Designing a minibinder for a DUF559 domain

How does a small helical protein hold on to a surface that mixes greasy and polar chemistry? This site, on a DUF559 domain-containing protein from Alphaproteobacteria, sets leucines, an isoleucine and a tryptophan among glutamine, glutamate and the bare backbone of a loop. Covering the greasy parts releases water, but any polar group buried along the way needs a new partner. Everything said here about structures and binding comes from computation rather than measurement.

The target sequence: MGRSSIDQTTRARSRRLRREMTHQEVKLWLKLRELNRLGAGFRRQGAIGPYIADFVWFTARLVIEVDGDQHGNLRQATDLQRDDWLRQEGFIVQRFWNHEIDGNLDGVMQAISERIQCRLEGN

The starting binder, a 66-residue minibinder: MKSLEELLEELFRGLKALGLKDENKRKLYLYISYHHISKATGVSFKEVKKRFKPVYKRMEKKEAAQ

The predicted pose of the binder on its target:
Amino acid sequence: MGRSSIDQTTRARSRRLRREMTHQEVKLWLKLRELNRLGAGFRRQGAIGPYIADFVWFTARLVIEVDGDQHGNLRQATDLQRDDWLRQEGFIVQRFWNHEIDGNLDGVMQAISERIQCRLEGN
Amino acid sequence: MKSLEELLEELFRGLKALGLKDENKRKLYLYISYHHISKATGVSFKEVKKRFKPVYKRMEKKEAAQ
Repeated sequence: MGRSSIDQTTRARSRRLRREMTHQEVKLWLKLRELNRLGAGFRRQGAIGPYIADFVWFTARLVIEVDGDQHGNLRQATDLQRDDWLRQEGFIVQRFWNHEIDGNLDGVMQAISERIQCRLEGN
Repeated sequence: MKSLEELLEELFRGLKALGLKDENKRKLYLYISYHHISKATGVSFKEVKKRFKPVYKRMEKKEAAQ
């Protein structure tokens, strides 16, 4: 029973309701704001059913997540449940590590742009 | 209710106002715009994209004549 501690989904959701973004989330958000100027619809901390996404564009059904460079088994299982639920709702989840944001932001943005193009063309 | 033609003319004007020189950014802006126009009009994304080319040429000629 996960009730003796807040289960991993609830804990991740609680942390993602924090008002402050990490340094890597700020870096990515500034780039996503540039895409919003071009007509994208990314929002921070978007509620999708029982989950909170780091960044979401609702009408494109695209979620972008920034993850720390470590995973536990419980976190991995919670991520799979969350991703499966989001996928069933038509969302695509793109994940990037903090070190990718810090060391290859241009490549991250290229990958996001390619996903956007695919998604908007009917995928 | 704006027509497909009016929305595509607005796209031309928006593209010119932005002045995007980076080809990849220009392409992404167009893809995003085609999606929004498709949703607003019920015309398929593919048809919206196809129809923009003649609109662009016509609007370009209008500007050159002024």

The binder meets the target mainly through its second helix, with help from F45 on its third. In each round, a script makes one or two changes to the working design, the best so far, and the variant is compared with it. Changes always name binder residues.

1. The first round pairs I32R with F45M. The binder's I32 nestles among the target's L38, G39, A40, W57 and L120, while F45 rests against target L120 and E121. Does the pair sacrifice binding strength? Yes, predicted strength drops, and the starting design stays. The variant has no reliable modelled position on the target. A charged arginine in such nonpolar surroundings is a plausible cause, though the loss of the ring at 45 may contribute.

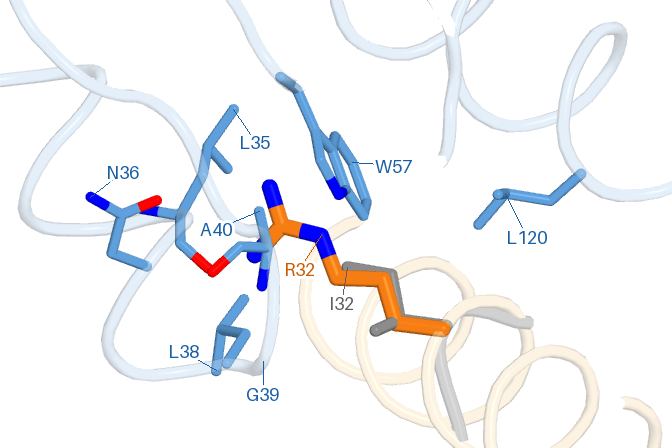
I32R is laid onto the earlier design's pose near target L38, W57 and L120, with the old side chain gray, the new one orange and target residues blue. Dashes in these pictures mark polar contacts in a single prediction; the text follows the consensus of the predictions, so the two can differ.

2. H35F replaces a second-helix histidine that leans on the target's L120. Would you keep this variant or drop it? Keep it; predicted binding improves greatly, and it becomes the working design. F35 reaches target W57, T59 and N123 as well as L120, and the binder's K27 now meets target Q117. Phenylalanine's larger ring has no nitrogens needing hydrogen-bond partners, so it probably suits the space by the tryptophan and leucine better.

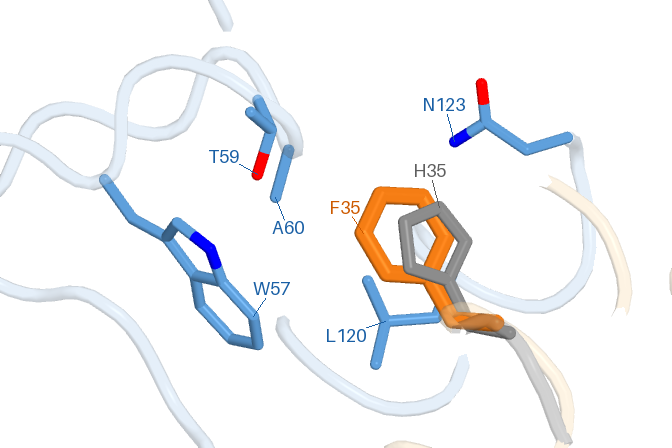
H35F is shown with target W57, T59, A60, L120 and N123.

3. Y29F and K39Q both fall on the second helix, where Y29 lies against the target's L38 and K39 only grazes target T59. Do they reduce the binder's affinity? No, predicted affinity increases, and both are carried forward. F29 keeps the L38 contact, and Q39 makes no lasting contact. Shedding a hydroxyl beside a leucine could help, as could removing a positive charge near an arginine-rich target, but neither change is tested alone.

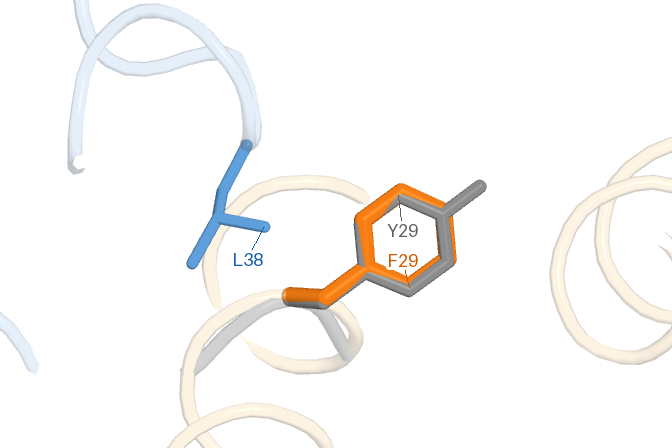
Y29F is shown beside target L38.

4. L28N alters a second-helix leucine that sits against the target's I116. Does it make this a weaker binder? Yes, a much weaker one by prediction, so L28 stays. The model no longer finds a dependable way to seat the binder. Asparagine is polar and a poorer helix former, so it probably gives up a greasy contact and may unsettle the helix too.

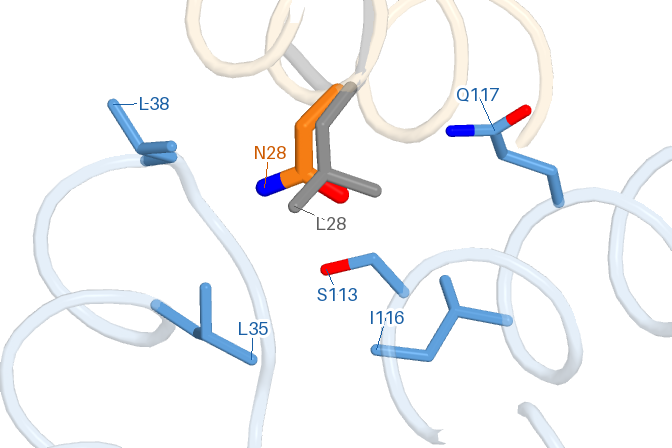
L28N is laid onto the earlier design's pose near target L35, L38 and I116.

5. Consider F35L, at the ring that touches target W57, T59, L120 and N123. Does it raise, lower or preserve binding? It lowers predicted binding sharply and is discarded. The leucine only brushes W57, T59 and L120, and the binder's I32 loses target L120. New hydrogen bonds from binder K27 to target Q117 and binder Y31 to target E121 do not compensate, nor does binder L28 reaching target S113. Greasiness alone seems insufficient at 35 without a broad, flat ring.

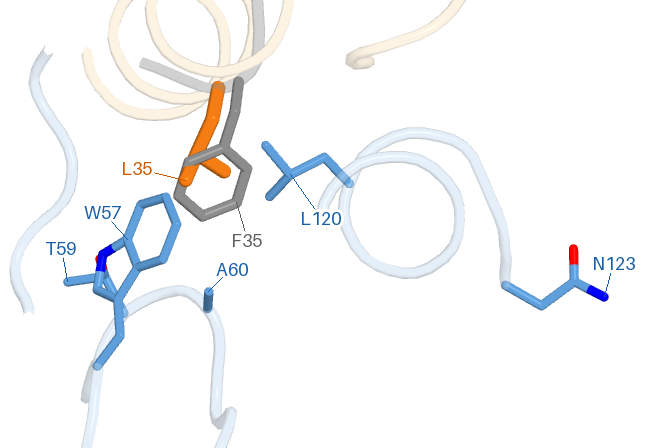
F35L is shown with target W57, T59, L120 and N123.

6. Y31A trims a second-helix tyrosine lying against target Q117 and E121, while F45Y adds a hydroxyl to the ring by target L120 and E121. After both, how well does the binder bind? Probably about as well as before, and the working design stands. A31 just skims Q117 and L120, Y45 keeps its neighbours, and binder K27 loses Q117. The large ring at 31 appears dispensable, at least in this pairing.

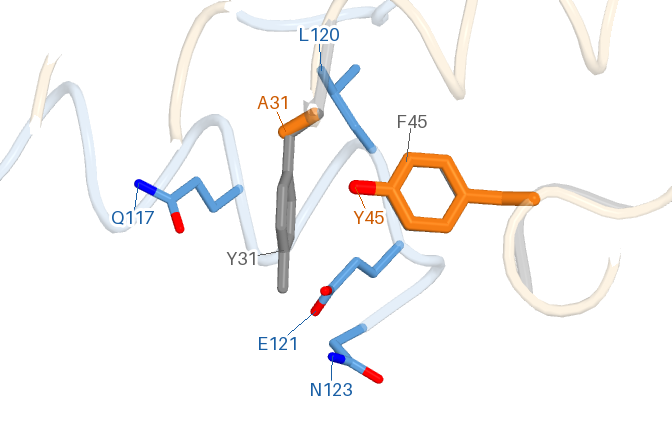
F45Y and Y31A are shown with target Q117, L120, E121 and N123.

7. Next, K27R accompanies F45Y. K27, on the second helix, touches the target's Q117, and F45 touches target L120 and E121. Does this sacrifice binding strength? Yes, a great deal of predicted strength, and neither change is kept. R27 has no stable contact with the target, while Y45 sits much as phenylalanine does. Arginine's bulkier tip may fit poorly here, but round 6 loses the same Q117 contact at no net cost, so the contacts explain little.

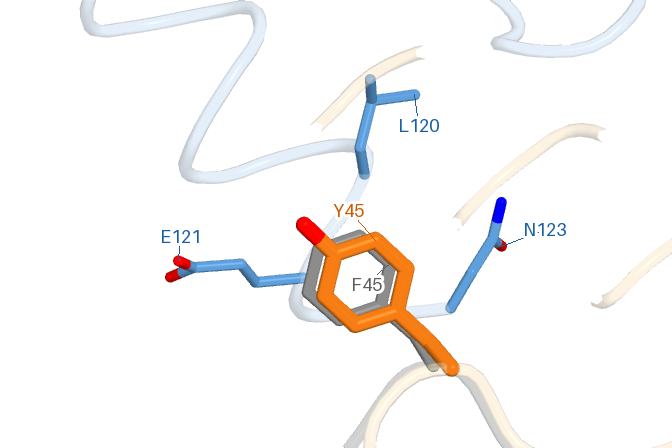
F45Y is shown beside target L120, E121 and N123.

8. Now K25L joins F45Y. K25, early in the second helix, has only a glancing contact with target L38, and F45 has its usual partners, target L120 and E121. Would you keep the pair or drop it? Drop it; predicted binding suffers badly. L25 merely grazes target L35 and L38. Y45 holds its contacts and gains a backbone-to-backbone hydrogen bond with target N123, but binder F35 loses target W57 and binder K27 loses target Q117. A shift that loosens F35 may outweigh the new bond.

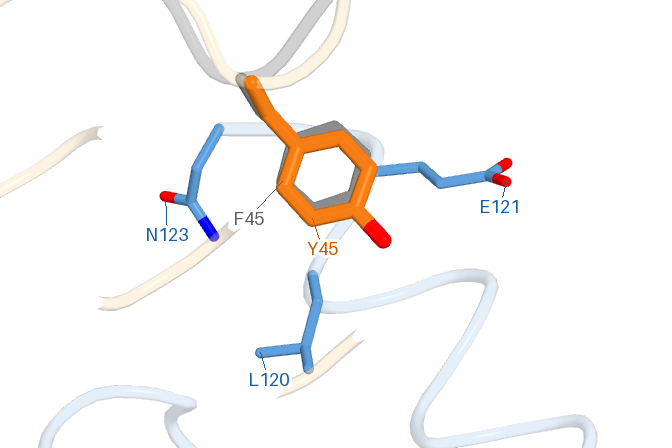
F45Y is shown with target L120, E121 and N123.

9. This round makes F45Y alone, at the ring resting on target L120 and E121. Does it reduce affinity? Yes, predicted affinity decreases, so F45 stays. Y45 adds target N123, yet binder F35 again parts from target W57, and binder K27 from target Q117. The hydroxyl may nudge the binder out of its better position. The drop is smaller than in rounds 7 and 8, suggesting that K27R and K25L add costs of their own, while Y31A may offset the cost in round 6.

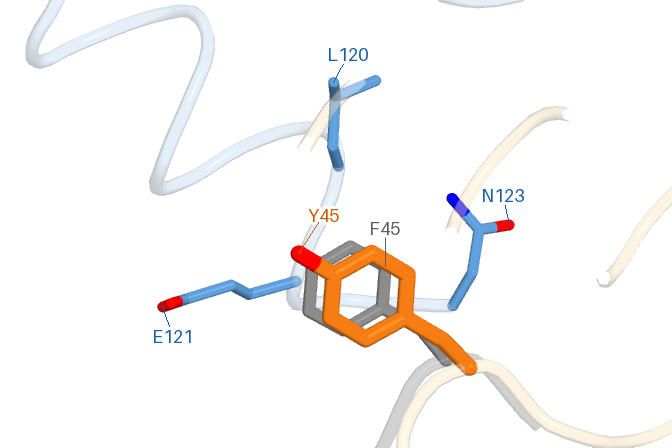
F45Y is shown against target L120, E121 and N123.

10. F35L and F45L swap out two rings that share the target's L120, with F35 also touching target W57, T59 and N123, and F45 touching target E121. Does that make a weaker binder? Yes, far weaker in the prediction, and both rings are retained. No trustworthy complex emerges. F35L is already very costly alone, so this says little about leucine at 45, except that it offers no rescue.

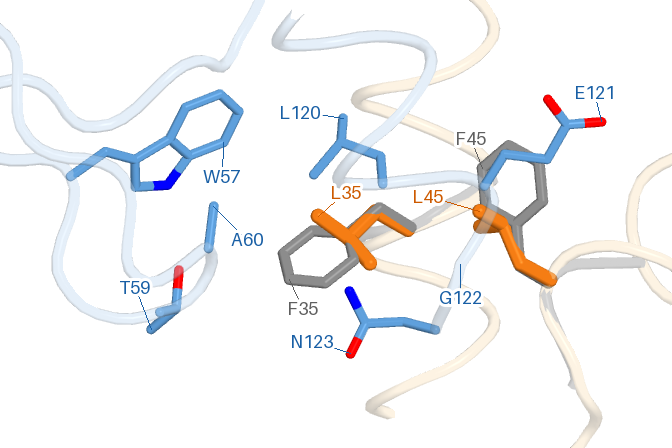
F35L and F45L are laid onto the earlier design's pose near target W57, T59, L120 and E121.

11. Consider L28Q, at the leucine facing target I116. Does it raise, lower or preserve binding? It lowers predicted binding steeply and is set aside. Q28 leaves I116, touches target L35 and hydrogen-bonds to target S113, while binder I32 loses target L120 and binder K27 loses target Q117. Glutamine is comfortable in helices, so together with round 4 this points to polarity as the likely trouble.

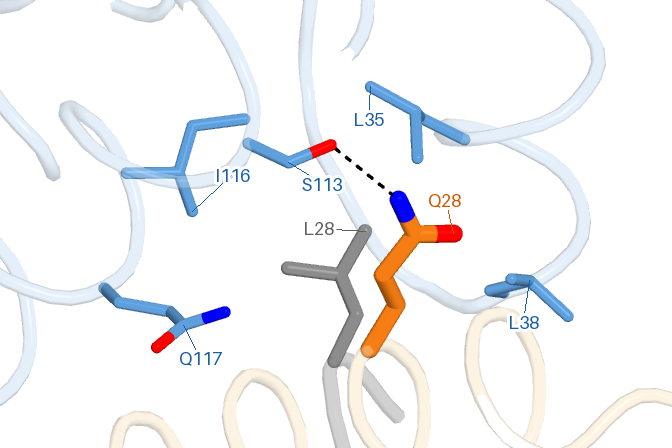
L28Q is shown with target L35, S113, I116 and Q117.

12. K25E reverses a charge that lightly touches target L38, and L28P replaces the partner of target I116. After these changes, how well does the binder bind? Probably far less well, and the working design is unchanged. The binder's placement becomes too uncertain to read contacts from. Proline lacks the backbone hydrogen a helix needs and is the likelier culprit, although K25E is never tried separately.

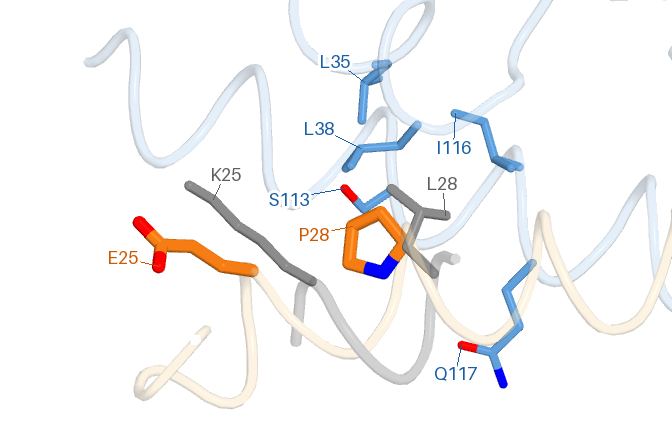
L28P and K25E are laid onto the earlier design's pose near target L38 and I116.

13. K27N shortens the side chain that meets target Q117, and F45E puts an acid where the ring meets target L120 and E121. Do they sacrifice binding strength? Yes, predicted strength falls a long way, and both are dropped. The model cannot settle on a bound arrangement. Glutamate would cover L120 poorly and could repel E121, though K27N may share the blame.

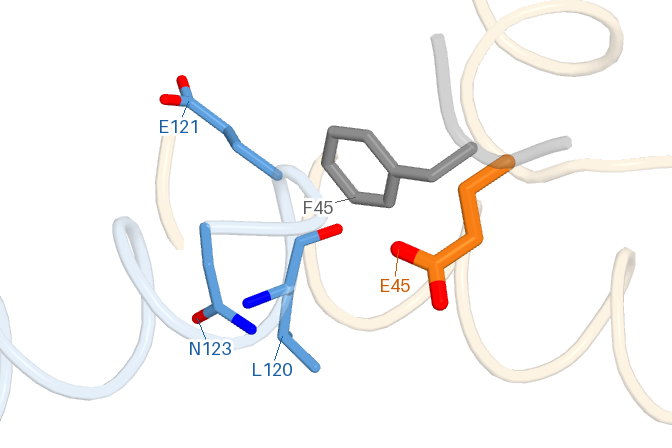
F45E is laid onto the earlier design's pose near target L120, E121 and N123.

14. I32V shortens the isoleucine set among target L38, G39, A40, W57 and L120, and F45R replaces the ring beside target L120 and E121. Would you keep this variant or drop it? Drop it; predicted binding suffers heavily, with no convincing docked structure. Valine may leave a gap, and any attraction between arginine and E121 may not repay the lost ring. The two effects cannot be separated.

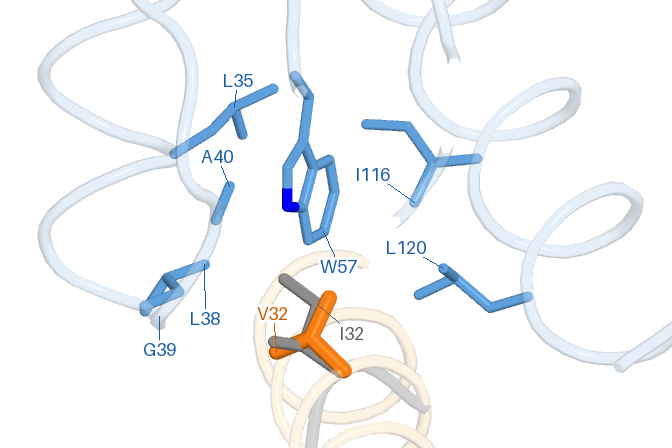
I32V is laid onto the earlier design's pose near target L38, A40, W57 and L120.

15. I32M and F45K revisit the same positions, the isoleucine between target L38, W57 and L120 and the ring by target L120 and E121. Do they reduce affinity? Yes, predicted affinity decreases greatly, and neither is adopted. Again the binding geometry is unresolved. Methionine is greasy but more flexible than isoleucine, and lysine brings charge next to a leucine, so either could be responsible.

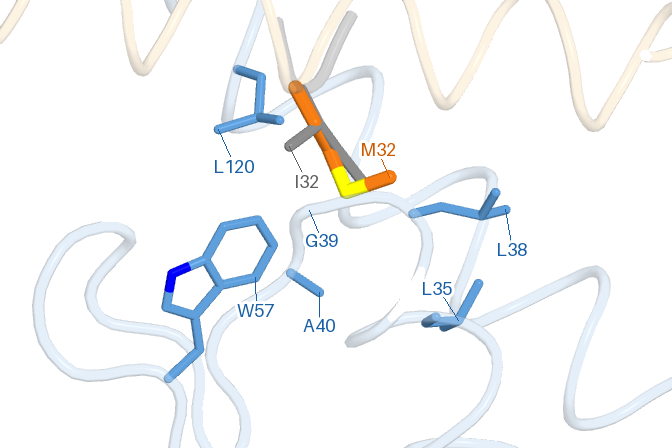
I32M is laid onto the earlier design's pose near target L38, A40, W57 and L120.

16. N24E and H36N both sit on the second helix. N24 has no regular contact with the target, while H36 hydrogen-bonds to the backbone of target G39. Do they make this a weaker binder? No, a stronger one by prediction, and both enter the working design. N36 preserves the hydrogen bond, E24 still has no settled partner, and binder F35 now also reaches target A60. The compact asparagine may let the helix sit closer, or glutamate may stabilize the helix's start; the credit cannot be divided.

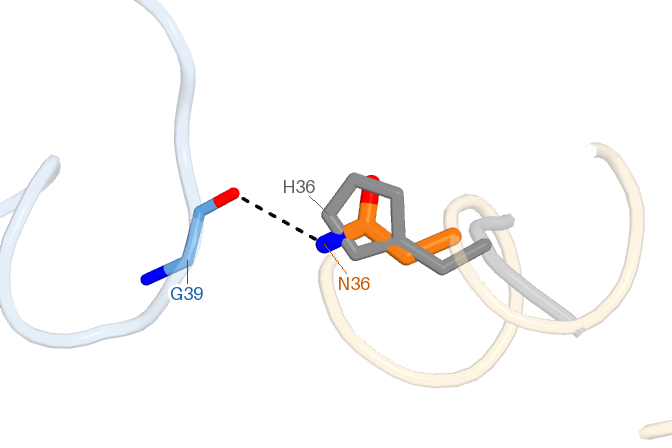
H36N is shown beside target G39.

That variant is the best design overall. It carries N24E, Y29F, H35F, H36N and K39Q, has a confidently modelled interface, and is predicted to bind far better than the starting design.

The final sequence: MKSLEELLEELFRGLKALGLKDEEKRKLFLYISYFNISQATGVSFKEVKKRFKPVYKRMEKKEAAQ

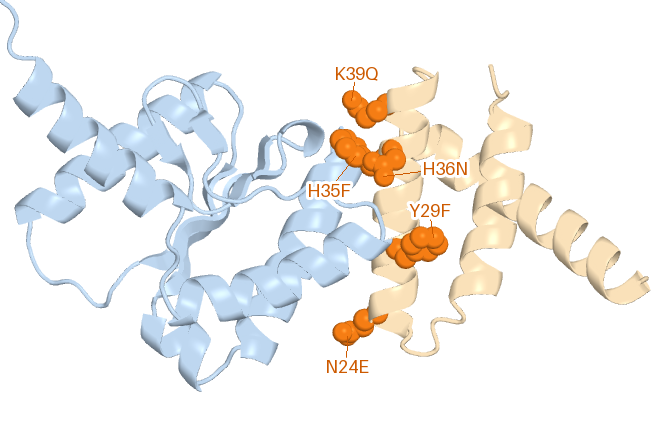
The whole final complex is shown with the target pale blue, the binder pale orange and side chains that differ from the start as orange spheres.

So what does this target want? The predictions favor a nonpolar stripe along the binder's second helix. The clearest preferences are for phenylalanine at 35, spanning target W57 and L120, and leucine at 28, against target I116. Isoleucine at 32, between target L38, W57 and L120, also looks worth keeping, although it is only ever changed together with 45. On the third helix, phenylalanine at 45 covers L120 and does better than tyrosine.

Around that core, the favored design has phenylalanine at 29 against target L38, lysine at 27 by target Q117, and a side chain at 36 that hydrogen-bonds to the target's G39 backbone. Position 31 seems more forgiving.

The predictions argue against polar residues or proline at 28, against histidine or leucine at 35 and, with less certainty, against charges at 32 or 45. They also warn against trading away nonpolar contact for an extra hydrogen bond, an exchange that goes with weaker modelled binding in rounds 5, 8 and 11.